User: The target is the 50S ribosomal protein L7ae-like protein from Oscillospiraceae.

Target sequence: MEDTHSLHPRVTGLRQTQKAVAKGLAARVYLACDADPALTEPLAQLCRQAGIPVEQGITMSRLGQACRIDVGCAAAAELKPQ

Starting antibody Fv, numbered sequentially along each chain: VH: EVQLVESGGGLVQPGGSLRLSCAASGFDVRYRSMHWVRQAPGKGLEWVASILTYFDLISYADSVKGRFTISADTSKNTAYLQMNSLRAEDTAVYYCARGQAGALAYWGQGTLVTVSS VL: DIQMTQSPSSLSASVGDRVTITCRASQSIIYNLAWYQQKPGKAPKLLIYSASYLQSGVPSRFSGSRSGTDFTLTISSLQPEDFATYYCQQNNFDSSTFGQGTKVEIK

In silico complex, binder last:
């Protein structure tokens, strides 16, 4: 779900974030520190390899709240302009 | 390139207040986590507070909750630490740092706060 | 809160020695661990992020590894400029914690 108060478009959720990273569309990525590492570690490795900035250390609950979704959020990405 | 410059430290009596500033350049403080870390003389590092303005997230160490307030002014590209009800144990060098990849990649040179009668 | 137990608190070593420093997290932090070097009167300098990734400009003699909740910083061949205090940090936004520090001194 996109955050309408952001200056840049955003994707939320692990699948959408993984797709954005794989397509070179992600400007930065946020990962939850309490998400299942089997789900987040492959994405973190892709971001490191691609030089994409990653902020880690917020919980799934706080990231979900920040993205204004009803559930916890394991990952989110801010997209590159256009 | 990336620079962080702290200011506002000084000598203050117990119960007093100080406001520290961290002027940032080379990046936009809205999109990066900003942190205050302190170090008492001869002691280790202690995290104090963090802000990530993009998500409206703020957190504090238990030792400063209710007394310290972290904030950012994105128009001035500056983070702040308002310190109230200061105690002798708050005496430390206060560092501003910027997060990157889950770590504090950039640090200022620190500003000394001395709380003494 | 997550506690970081760093050991040893100090060590003496000679130039050329292999040095290891450990941190243990009180609970899983996955890879959310950084290592810092600090010299007297200076700000800390990031060495290793995400447990094992070298920060730009850091010599390759520094390396980091993880085994569960145990993390190790290794200096493969100690140089004169490596005598300093080293800290680990877990990077939880809500409650970040540093280890107590390890002072590496010349023997």

All structures and binding effects here are computed, and only experiments could confirm them.

Does the first trial, H:F55I with H:S59E, improve binding?

Model: No, a large regression is predicted. H:F55, in CDR-H2, packs against the target's R10, Y30, L63 and A66 (unprefixed residues are always the target's), while H:S59 makes no lasting contact. The variant has no reliable pose. Isoleucine may cover less surface than the ring, but either mutation could be responsible.

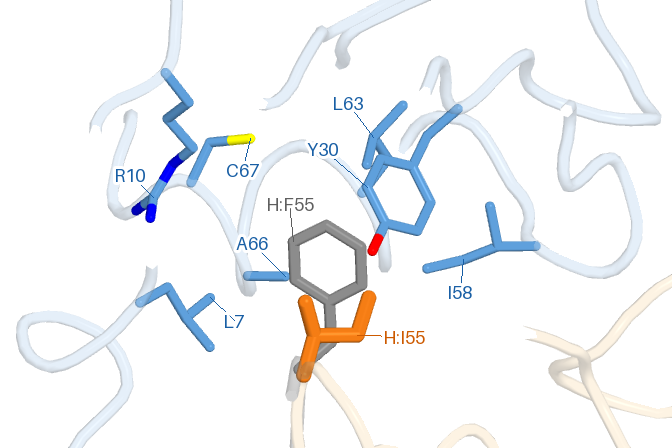
H:F55I near R10, Y30, L63 and A66, with the old side chain gray, the new one orange and target residues blue. These views use one predicted model apiece and draw its polar contacts as dashes; the text counts only contacts that most of the models share.

User: Could L:N32R weaken the interaction?

Model: Yes, it likely weakens it greatly. L:N32, in CDR-L1, only grazes C33, and with arginine the model cannot place the antibody with confidence. The longer side chain may lack room.

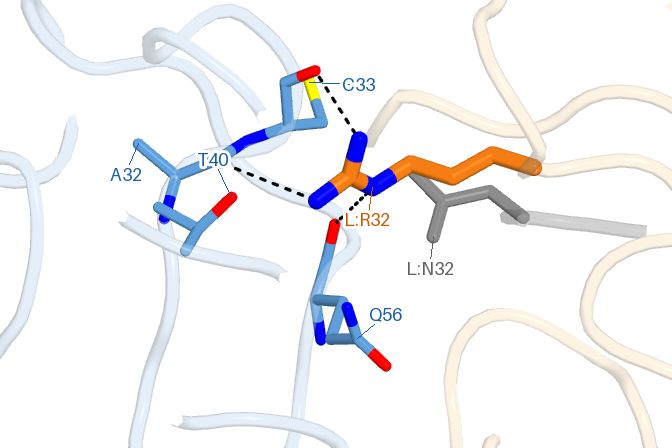
L:N32R beside A32, C33, T40 and Q56.

User: Following H:L52V, how does the binder compare with the current lead?

Model: It is predicted to bind far worse. H:L52, in CDR-H2, rests against Y30, and the variant's pose is uncertain. Valine, shorter and branched nearer the backbone, may not reach that ring.

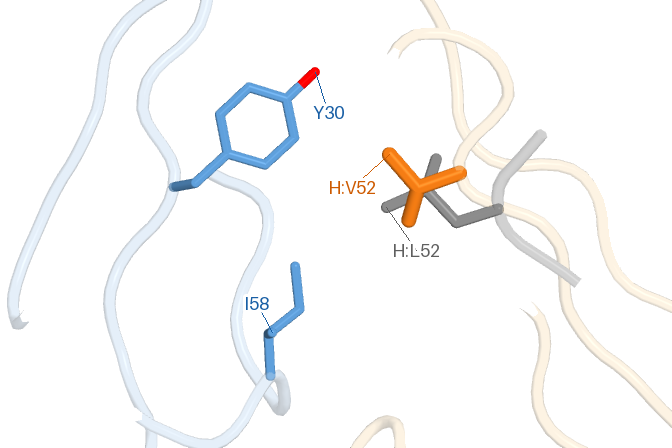
H:L52V beside Y30 and I58.

User: Is binding lost with L:F93Y?

Model: Yes, predicted binding declines. L:F93, in CDR-L3, packs against G57 and I58 and shares a backbone hydrogen bond with G57. Tyrosine yields no dependable pose, perhaps because its hydroxyl is hard to accommodate there.

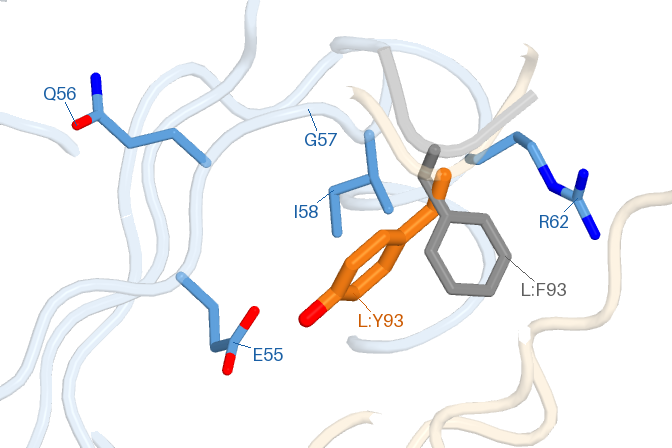
L:F93Y laid onto the earlier design's pose, near G57, I58 and R62.

User: Are H:S59R and L:I30F together an improvement?

Model: No, they are a large predicted regression. H:S59 has no regular partner, while L:I30, in CDR-L1, leans on P37. Both replacements add bulk, but with no trustworthy pose, their effects cannot be separated.

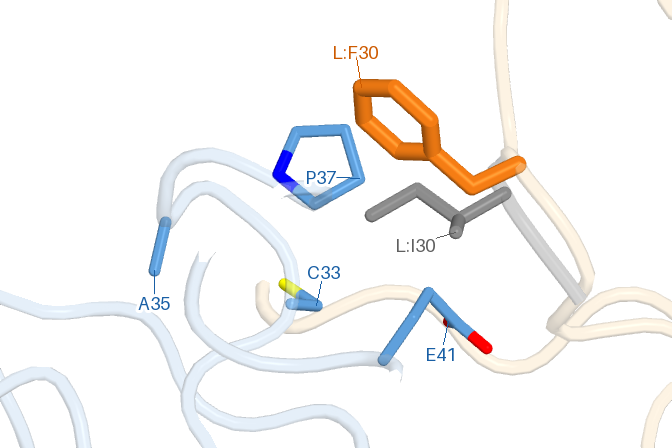
L:I30F laid onto the earlier design's pose, near C33, A35, P37 and E41.

User: Could H:A101E weaken the interaction?

Model: Unlikely; it is predicted to strengthen it. H:A101, in CDR-H3, offers only a backbone hydrogen bond to V54. Glutamate keeps that bond, packs against V54 and R48, and forms a salt bridge with R48, which probably drives the gain. Elsewhere, L:I30 picks up D34 and L:Y53 hydrogen-bonds to Q45. This variant becomes the current lead.

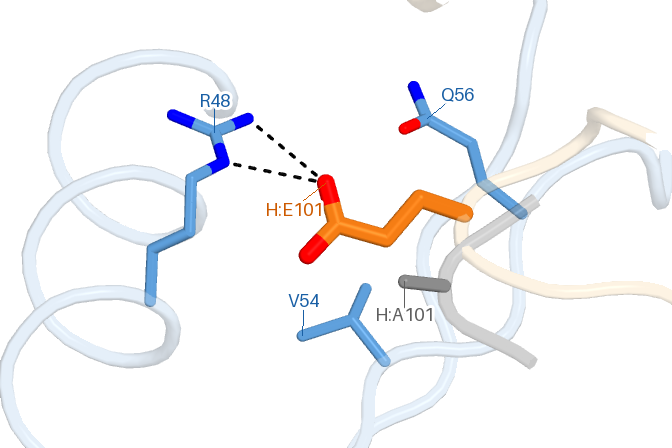
H:A101E beside R48, V54 and Q56.

User: How does H:E101K compare with the current lead?

Model: It is expected to bind far worse, and no convincing pose emerges. Lysine replaces the salt bridge partner of the helix residue R48 with a like charge, which supports the idea that this spot favors an acid. H:E101 stays.

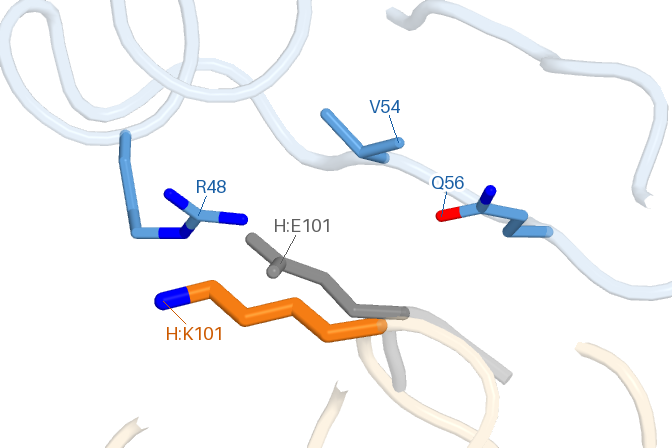
H:E101K laid onto the earlier design's pose, near R48, V54 and Q56.

User: Is binding lost with H:G102P?

Model: Yes, predicted binding falls sharply. H:G102, in CDR-H3, shares a backbone hydrogen bond with Q56, whereas proline merely packs against it. The H:E101 backbone bond to V54 also disappears, as do hydrogen bonds from L:Y53 to E41 and Q45. Proline is rigid and lacks an amide hydrogen, so it probably spoils the loop's pairing with this target strand.

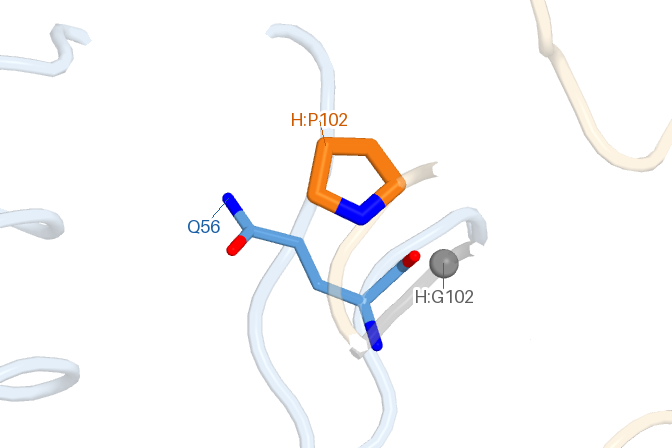
H:G102P beside Q56.

User: Does H:F55R improve binding?

Model: No, a large regression is predicted. In the current lead, H:F55 nestles among Y30, I58, L63, A66 and C67, and arginine leaves the pose unresolved. This largely nonpolar patch probably suits an aromatic ring much better than a charge.

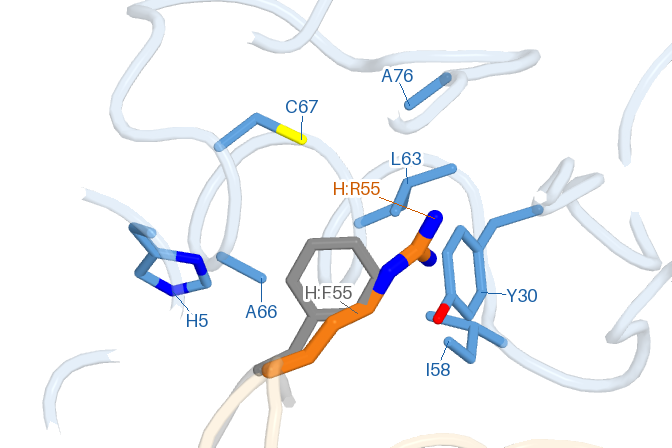
H:F55R laid onto the earlier design's pose, near Y30, I58, L63, A66 and C67.

User: Could H:G99S with L:S52T weaken the interaction?

Model: Unlikely; the predictions say the pair should strengthen it. H:G99, in CDR-H3, hardly reaches E55, while serine hydrogen-bonds to that acid. Position L:52, in CDR-L2, stays without a steady contact. The new bond is a plausible cause, though neither mutation is tested alone. Both enter the current lead.

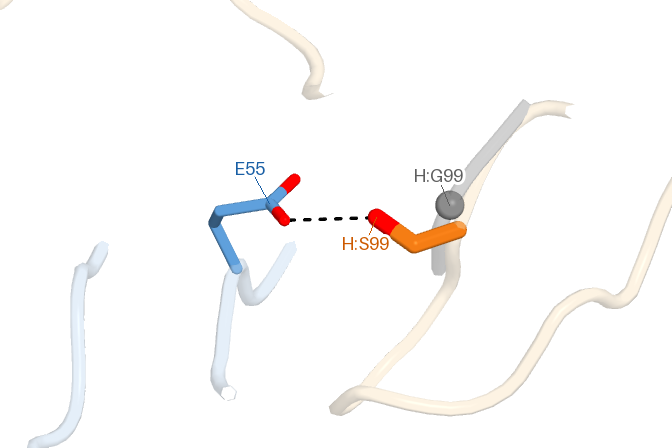
H:G99S beside E55.

User: With H:G102P on this updated lead, how does the binder compare?

Model: It is again predicted to bind far worse. Here glycine only brushes Q56, and proline packs against it. H:E101 loses its V54 backbone bond and R48 packing, and H:R32 loses a salt bridge with E55. CDR-H2 gains contacts with I58 and E78, evidently too little to compensate. Losing the V54 bond both times suggests that proline distorts the loop.

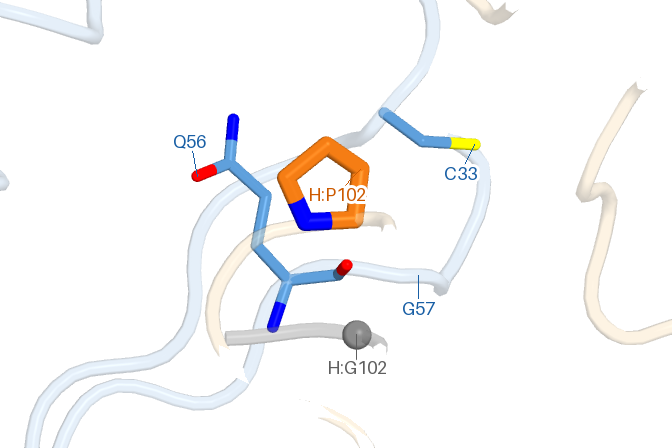
H:G102P beside C33, Q56 and G57.

User: Is binding lost with H:L57V and H:G102L?

Model: Yes, a steep decline is predicted, with no credible pose. H:L57, in CDR-H2, lies against I58 and R62, and H:G102 just skims Q56. Valine may fall short of its partners, or leucine may crowd CDR-H3; this trial cannot tell which.

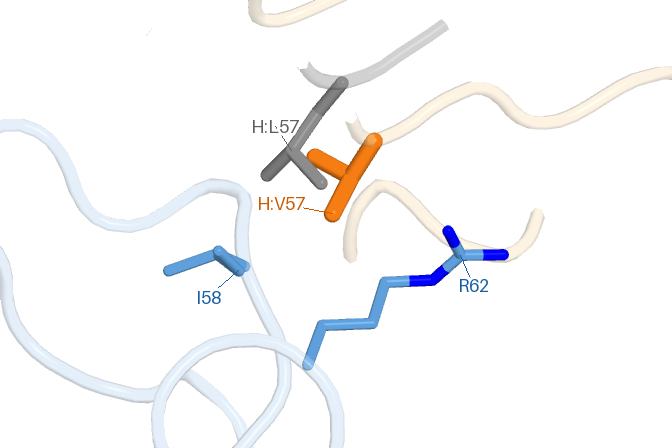
H:L57V beside I58 and R62.

User: Do L:I30L and L:Y53R represent an improvement?

Model: Yes, a predicted improvement. L:L30 keeps the isoleucine's packing on D34 and P37. In CDR-L2, L:Y53 hydrogen-bonds to E41 and packs against E41 and R48. Arginine makes a salt bridge with E41 instead and still lies against R48, despite their like charges. That bridge may outweigh the repulsion, although the leucine could also contribute. Both mutations join the current lead.

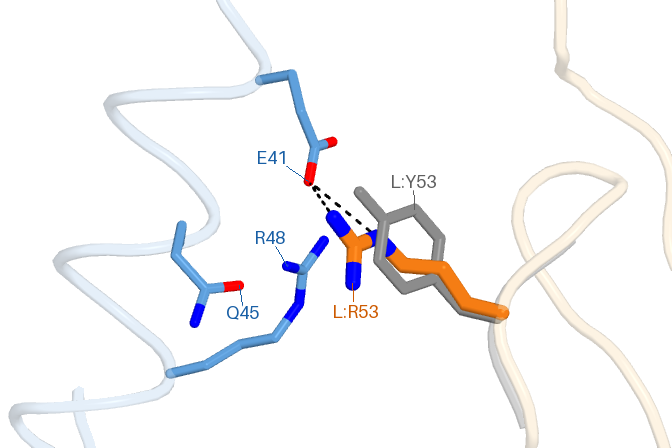
L:Y53R beside E41, Q45 and R48.

User: Could H:L52I with L:L30F weaken the interaction?

Model: Yes, the model suggests it does. H:I52 touches I58 instead of Y30, while L:F30 retains D34 and P37. H:Y54 stops packing on R10, and H:Y31 gains E78. As with valine, branching near the backbone at H:52 may fit Y30 poorly, but the phenylalanine may share the blame.

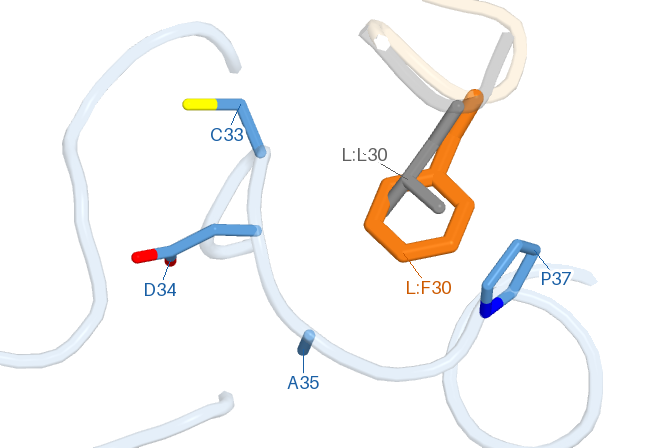
L:L30F beside C33, D34, A35 and P37.

User: Following H:Y31I and H:S59K, how does the binder compare with the current lead?

Model: It is predicted to bind far worse. H:I31, in CDR-H1, still packs on R28. H:S59 scarcely meets R62, whereas lysine presses a like charge against it. H:R32 loses its E55 salt bridge, and H:Y54 its hydrogen bond and packing with R10, while H:L52 and H:F55 gain I58. Repulsion could contribute, but neither mutation is isolated.

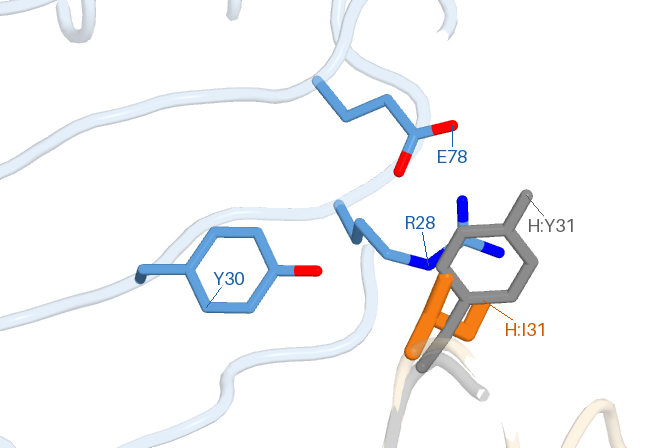
H:Y31I beside R28, Y30 and E78.

User: Which design is best overall?

Model: The one carrying H:G99S, H:A101E, L:I30L, L:S52T and L:Y53R. It has a confidently modelled interface and is predicted to bind far better than the start.

Its sequence: VH: EVQLVESGGGLVQPGGSLRLSCAASGFDVRYRSMHWVRQAPGKGLEWVASILTYFDLISYADSVKGRFTISADTSKNTAYLQMNSLRAEDTAVYYCARSQEGALAYWGQGTLVTVSS VL: DIQMTQSPSSLSASVGDRVTITCRASQSILYNLAWYQQKPGKAPKLLIYSATRLQSGVPSRFSGSRSGTDFTLTISSLQPEDFATYYCQQNNFDSSTFGQGTKVEIK

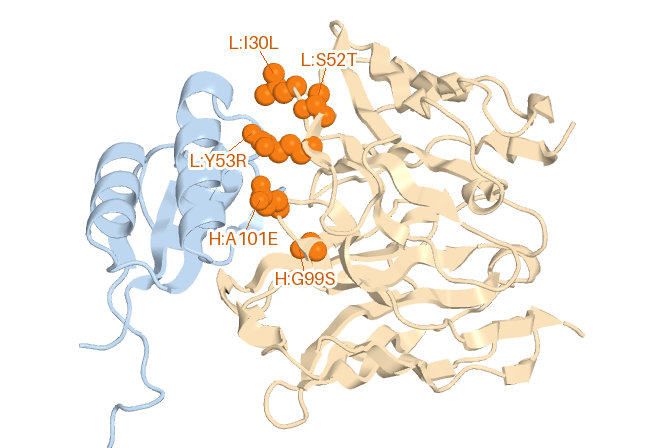
The final complex, with the target pale blue, the binder pale orange and side chains that differ from the start as orange spheres.

User: What does this target want from a binder?

Model: The predictions favor nonpolar packing combined with well-placed polar partners. For packing, they favor phenylalanine at H:55 against Y30, L63, A66 and C67, leucine at H:52 against Y30, and phenylalanine at L:93 by G57. H:L57 covers I58 and R62, and L:L30 covers D34 and P37.

Among polar contacts, the clearest preference is glutamate at H:101, pairing with R48 while its backbone bonds to V54. The best design also offers L:R53 to E41, L:D94 to R62, H:Y54 to R10, and H:R32, H:S33 and H:S99 to E55.

The predictions disfavor proline at H:102, positive charge at H:55, H:101 or L:32, valine at H:52 and tyrosine at L:93. Charges of either sign at H:59 also fare badly, though they only appear alongside other mutations.